# Mutating a nanobody against archaeal RNase P component 4

The target was RNase P component 4 from Archaea.

Target sequence: MGIPRRLRKKKAHQRKQRAIAAQSRLGTILAQPQLFEDILIKSVSRDIWRLSTRHQLGLPSEIKHWICRHCNTLIRPGVSARIRIRNGIRIITCECGKVRRFPLSRLNK

Starting nanobody, numbered sequentially like the target: QVQLVETGGGLVQPGGSLRLSCTASGFDLSSFMSTWYRQAPGKQRELVAVIGYFYNEPNYTDSVRGRFTISRDNTKNMVYLQMNSLKPEDTAVYYCNVLISESWGQGTQVTVSS

Here is the predicted structure of the unmutated complex.
Amino acid sequence: MGIPRRLRKKKAHQRKQRAIAAQSRLGTILAQPQLFEDILIKSVSRDIWRLSTRHQLGLPSEIKHWICRHCNTLIRPGVSARIRIRNGIRIITCECGKVRRFPLSRLNK
Amino acid sequence: QVQLVETGGGLVQPGGSLRLSCTASGFDLSSFMSTWYRQAPGKQRELVAVIGYFYNEPNYTDSVRGRFTISRDNTKNMVYLQMNSLKPEDTAVYYCNVLISESWGQGTQVTVSS
């Protein structure tokens, strides 16, 4: 009645490998968001987030801090987010309303 | 050999409906995000709709939101665009595409005219 355990593991591995390839393709698009329409970038950002979560993949390190954890859209200053510097703190406000605060890097030179 | 073929266009009156189909051959649509673009005479090709990779989550440009629906059938390897409440401004050649491919098919003409 059921599928043999070895075949189930093989199919699960194949699904994960396809997900890794898809994550890489989506990440390529998010690296240059200015080359694409805004609604496309929003869809790609949500898709990479959900793909990564479903398959227990880490987000690519280049983008993992640039996707809003509340609405899952790419953080784009002047487009989908506002960035301010106050008292040595970087304050990022997403268009969805979520605010994140990061200590400013003090290494310069 | 990757190929996308659009069908289902035609002449329709304002307020009418059409359903466009996109058949993929040579690759599996379930591995890609799918889009519909359109190009009216004298204008640049513009994005109309996009459907997500795994979760079939659609999004639309504002001019068609609420009137058009993108969907995908992975078992048939097809993407659809249901177009309702058509307006003369929707007159264009419609193209489907996957995000990574730079190849475009012939498209399908949609003409909305009284």

All structures and binding outcomes were estimated by computation, and none has been measured.

## 1. Phe54Ile

Computed binding went down with Phe54Ile, in the binder's CDR2. Both side chains packed against the target's Leu51, but the neighboring binder residue Tyr53 lost Leu51 and picked up Leu26. The smaller, branched isoleucine may have supported the local packing less well than a flat ring. The starting sequence remained the working design.

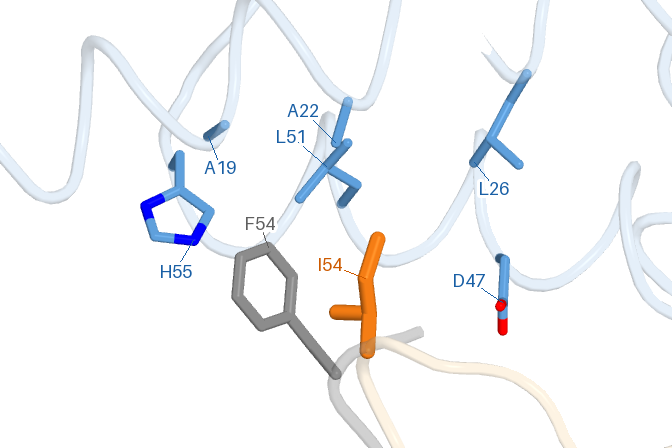
Phe54Ile near target Leu26, Asp47 and Leu51, with the old side chain gray, the new one orange and target residues blue. Dashes in these pictures mark polar contacts in a single prediction; the text counts only contacts that most of the models share.

## 2. Tyr53Phe

Removing a CDR2 hydroxyl with Tyr53Phe was predicted to be deleterious. The ring still lay against target Leu51, and the backbone kept its hydrogen bond to Asp47, while packing on Ala22 gave way to Leu26 and Asp47. These contacts offered no clear reason for the decline, and tyrosine stayed.

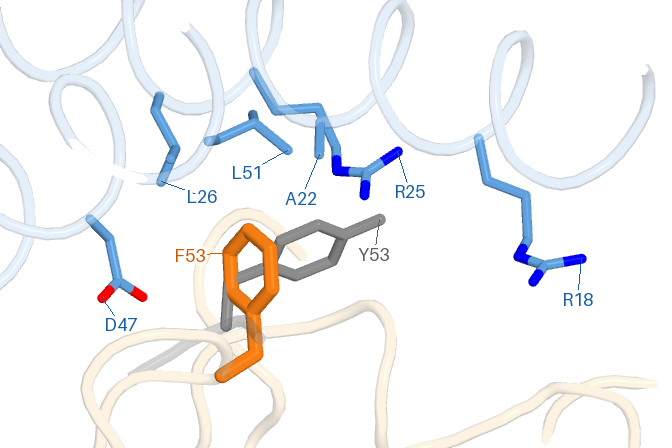
Tyr53Phe with target Ala22, Leu26, Asp47 and Leu51.

## 3. Asn59Gly

Asn59Gly, also in CDR2, was expected to reduce affinity. Asparagine had only grazed the target's Ile39, Ser43 and Arg46, and the mutant could not be placed reliably. Glycine may have loosened the backbone, but the cause was uncertain. The mutation was dropped.

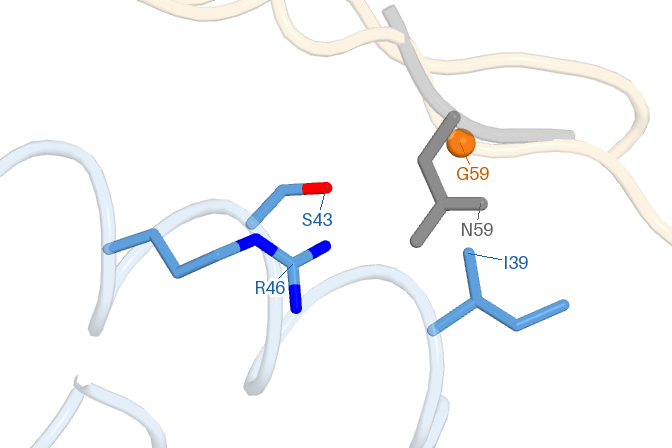
Asn59Gly with target Ile39, Ser43 and Arg46.

## 4. Gly52Ala

The predicted effect of Gly52Ala was negative. Like glycine, alanine at this CDR2 position only brushed target Asp47, while the binder's Val50 lost its packing against Ser43. Even a methyl group seemed to disturb the local fit, so glycine was retained.

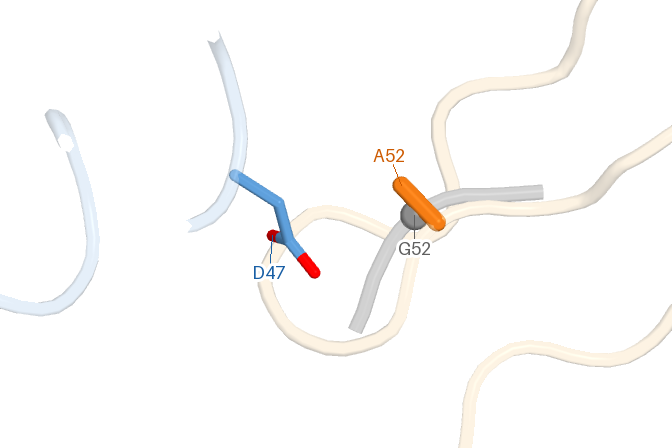
Gly52Ala beside target Asp47.

## 5. Ile100Asp

Ile100Asp, in CDR3, gave what was expected to be a weaker binder and was set aside. Isoleucine had rested against the target's Arg25, whereas aspartate scarcely reached it and formed no salt bridge. Arginine has a hydrocarbon stem as well as a charged tip, and nonpolar packing of suitable shape probably mattered more here than opposite charge.

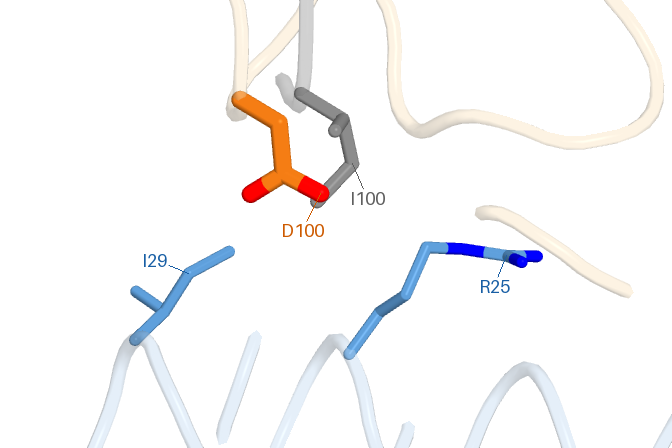
Ile100Asp with target Arg25 and Ile29.

## 6. Glu57Gln

With Glu57Gln, computed binding fell. The CDR2 glutamate had formed a salt bridge with target Arg46, while glutamine made only a glancing contact with Arg50. Because the two side chains are nearly the same size, the lost charge was the likely cause. The working design kept glutamate.

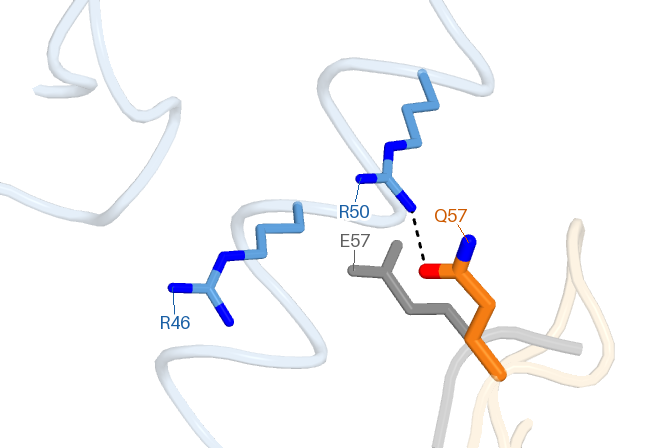
Glu57Gln with target Arg46 and Arg50.

## 7. Gly52Phe

Gly52Phe was predicted to be strongly deleterious. Glycine had sat just within reach of target Asp47, and with phenylalanine the binding arrangement became uncertain. A site that disfavored alanine presumably had still less room for a ring, and the mutation was discarded.

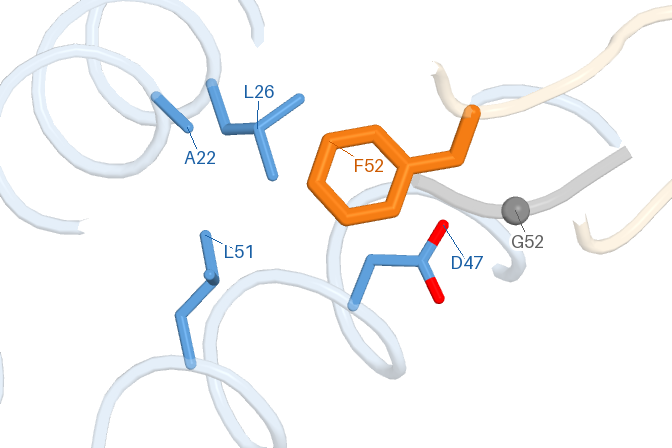
Gly52Phe with target Ala22, Leu26, Asp47 and Leu51.

## 8. Ser31Val

In CDR1, Ser31Val was expected to lower affinity. Serine had hydrogen-bonded to target Arg25 through its backbone, which valine could in principle also do, but no dependable model of the mutant complex emerged. A branched, nonpolar group may have suited these charged surroundings poorly. Valine was not adopted.

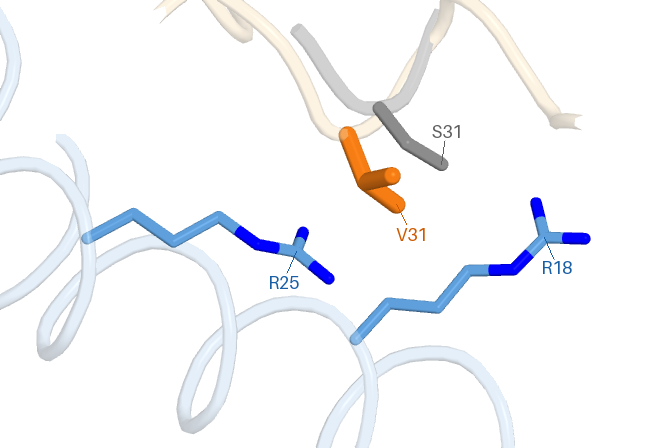
Ser31Val with target Arg18 and Arg25.

## 9. Ile100Phe

Computed binding also declined with Ile100Phe. Isoleucine had packed against target Arg25, but the mutant's position on the target was too uncertain to describe. Since both aspartate and phenylalanine fared worse, this CDR3 site appeared to prefer a compact aliphatic side chain, and isoleucine stayed.

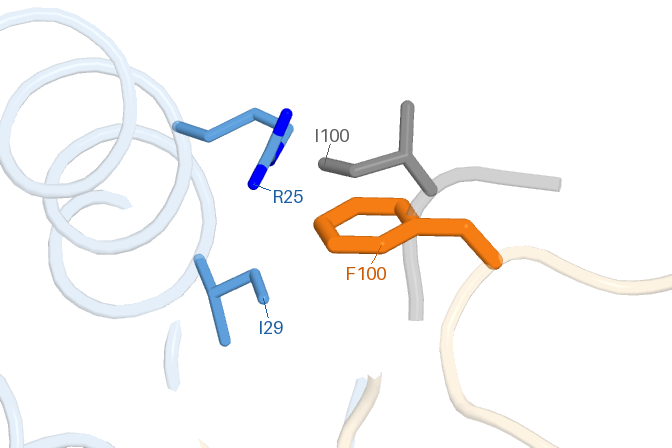
Ile100Phe with target Arg25 and Ile29.

## 10. Gly52Leu

Gly52Leu had a negative predicted effect. Leucine packed against target Ser43 and Asp47, and the binder's Asn59 and Tyr37 gained contacts too. However, binder Met33 lost target Asp47, Leu47 lost Ile39, and Val50 lost Ser43. The added bulk apparently won contacts at the expense of the existing fit. Glycine remained, having outperformed each larger residue tried.

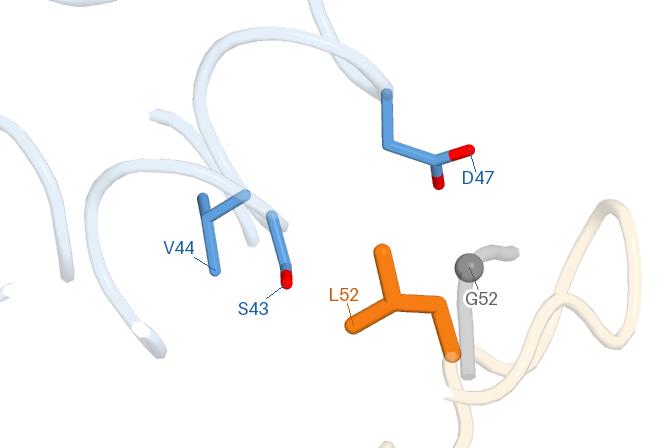
Gly52Leu with target Ser43, Val44 and Asp47.

## 11. Tyr55Phe

Tyr55Phe, in CDR2, was predicted to be neutral. Tyrosine had lain against the target's Arg50 and Arg54, and phenylalanine kept only Arg50. The hydroxyl and the Arg54 contact therefore seemed to contribute little. The working design was unchanged.

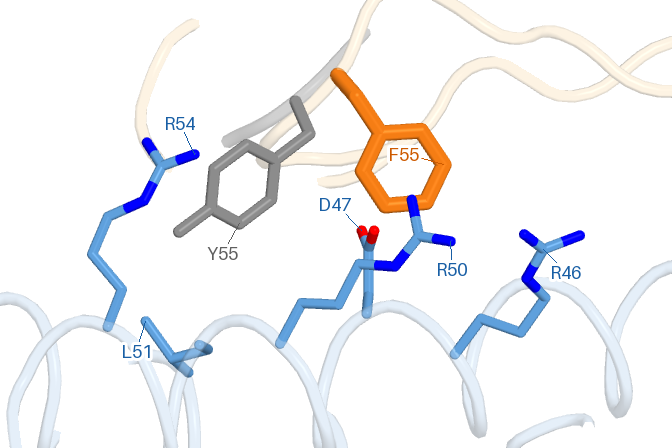
Tyr55Phe with target Arg46, Arg50 and Arg54.

## 12. Ser31Asp

Ser31Asp was expected to enhance affinity. Aspartate preserved the backbone hydrogen bond to target Arg25 and added both packing and a salt bridge with Arg18. The binder's Tyr53 also gained packing against Asp47. Unlike valine, aspartate offered a charge complementary to this basic patch, which probably explained the difference. This mutant became the working design.

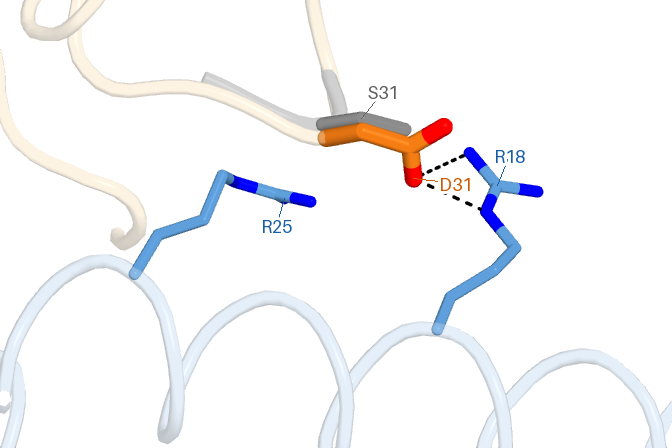
Ser31Asp with target Arg18 and Arg25.

## 13. Tyr53Phe

On the Asp31 background, Tyr53Phe again lowered computed binding. The ring kept target Ala22 and gained Leu26, but no longer packed against Asp47 or Leu51, although the backbone hydrogen bond to Asp47 survived. The packing shifted differently than in step 2, so the hydroxyl's role remained unclear. Tyrosine was kept.

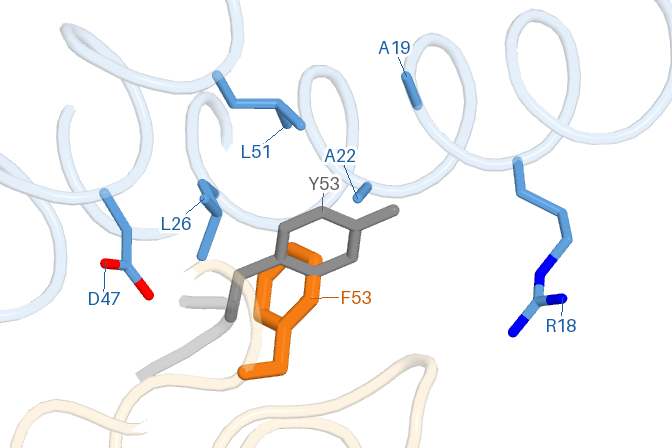
Tyr53Phe with target Ala22, Leu26, Asp47 and Leu51.

## 14. Asp28Tyr

The CDR1 mutation Asp28Tyr was predicted to be deleterious. In the working design, Asp28 formed a salt bridge with target Arg18, whereas tyrosine found no lasting contact. Losing that charge pair was the simplest explanation, and aspartate stayed.

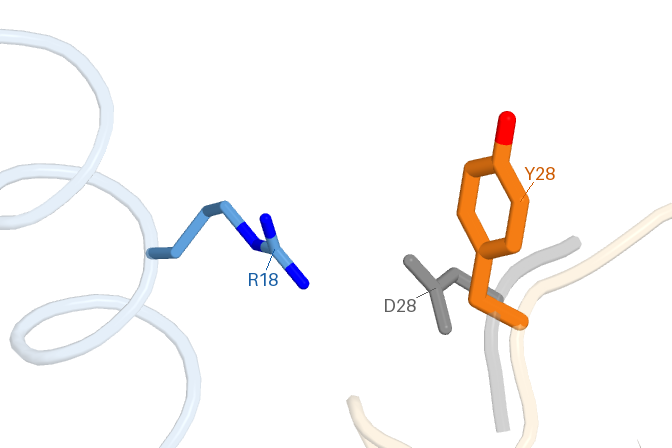
Asp28Tyr beside target Arg18.

## 15. Tyr55Asp

Computed binding went up with Tyr55Asp. By this stage Tyr55 had no persistent contact with the target, and neither did aspartate. Elsewhere, binder Tyr53 gained target Leu26 and Met33 lost Asp47, changes that did not clearly explain the result. Longer-range attraction to the arginine-rich surface was plausible, and would fit the neutral prediction for uncharged phenylalanine. Asp55 joined Asp31 in the working design.

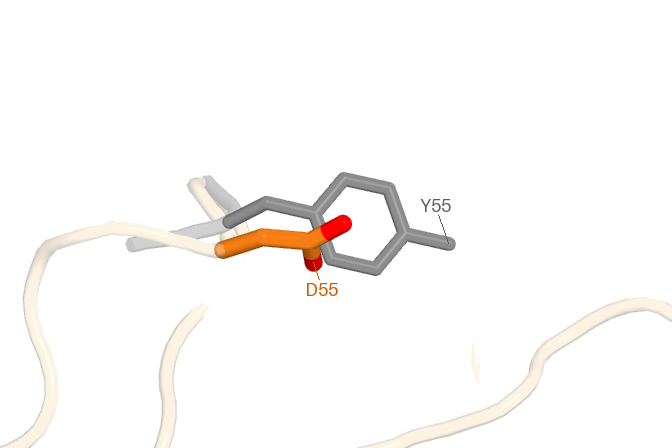
Tyr55Asp, with no target residue close enough to be drawn.

## 16. Phe32Tyr

Phe32Tyr left computed binding about the same. Either CDR1 ring packed against target Arg25, and the hydroxyl added no new interaction. Phenylalanine was retained.

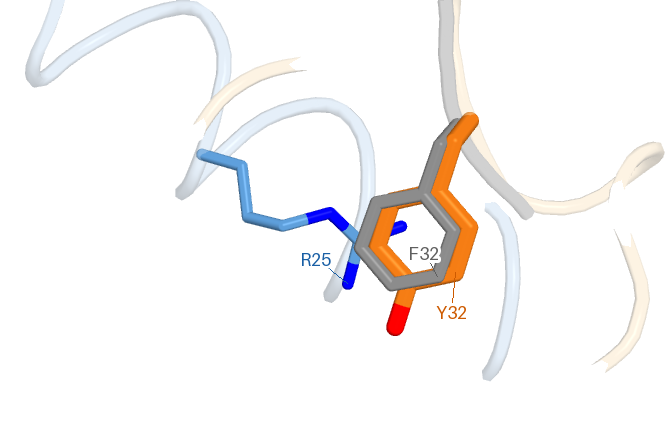
Phe32Tyr beside target Arg25.

## The final design

The best design carried Ser31Asp/Tyr55Asp and was expected to be a much stronger binder than the starting nanobody, although its interface was modelled with only moderate confidence.

Final sequence: QVQLVETGGGLVQPGGSLRLSCTASGFDLSDFMSTWYRQAPGKQRELVAVIGYFDNEPNYTDSVRGRFTISRDNTKNMVYLQMNSLKPEDTAVYYCNVLISESWGQGTQVTVSS

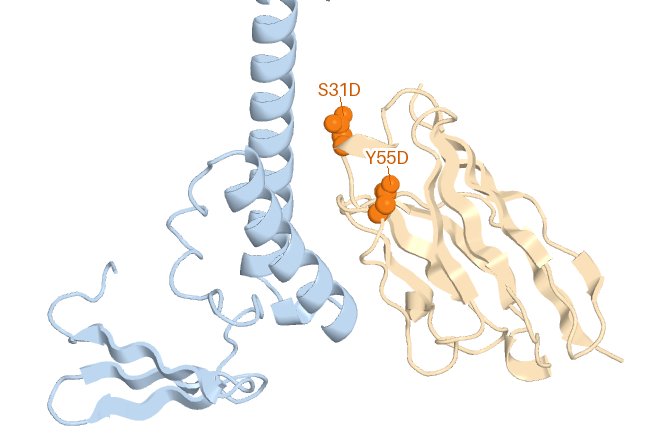
The final complex, with the target pale blue, the binder pale orange and the side chains that differ from the start shown as orange spheres.

## What the predictions favored

The predictions favored acidic side chains facing the target's helical arginines: binder Asp28 and Asp31 against Arg18, and Glu57 against Arg46 and Arg50. Aspartate was also preferred at position 55, without a direct contact.

Nonpolar and aromatic residues carried much of the remaining modelled interface. Binder Tyr53 and Phe54 covered target Leu51 and its neighbors, and each was preferred to the substitute tried. Position 32 accepted either phenylalanine or tyrosine against Arg25, and position 100 favored isoleucine, which finally lay against Ile29. Binder Met33, Leu47, Val50 and Leu99 packed on the surface spanning target Leu26, Ile29 and Ile39 to Val44, and Tyr37 hydrogen-bonded to Glu37, though none of these binder positions was varied.

The predictions argued against adding a side chain at binder position 52, removing the charge at 28 or 57, and placing valine at 31, glycine at 59, or aspartate or phenylalanine at 100. Overall, they favored adding negative charge where it left the existing close packing largely intact.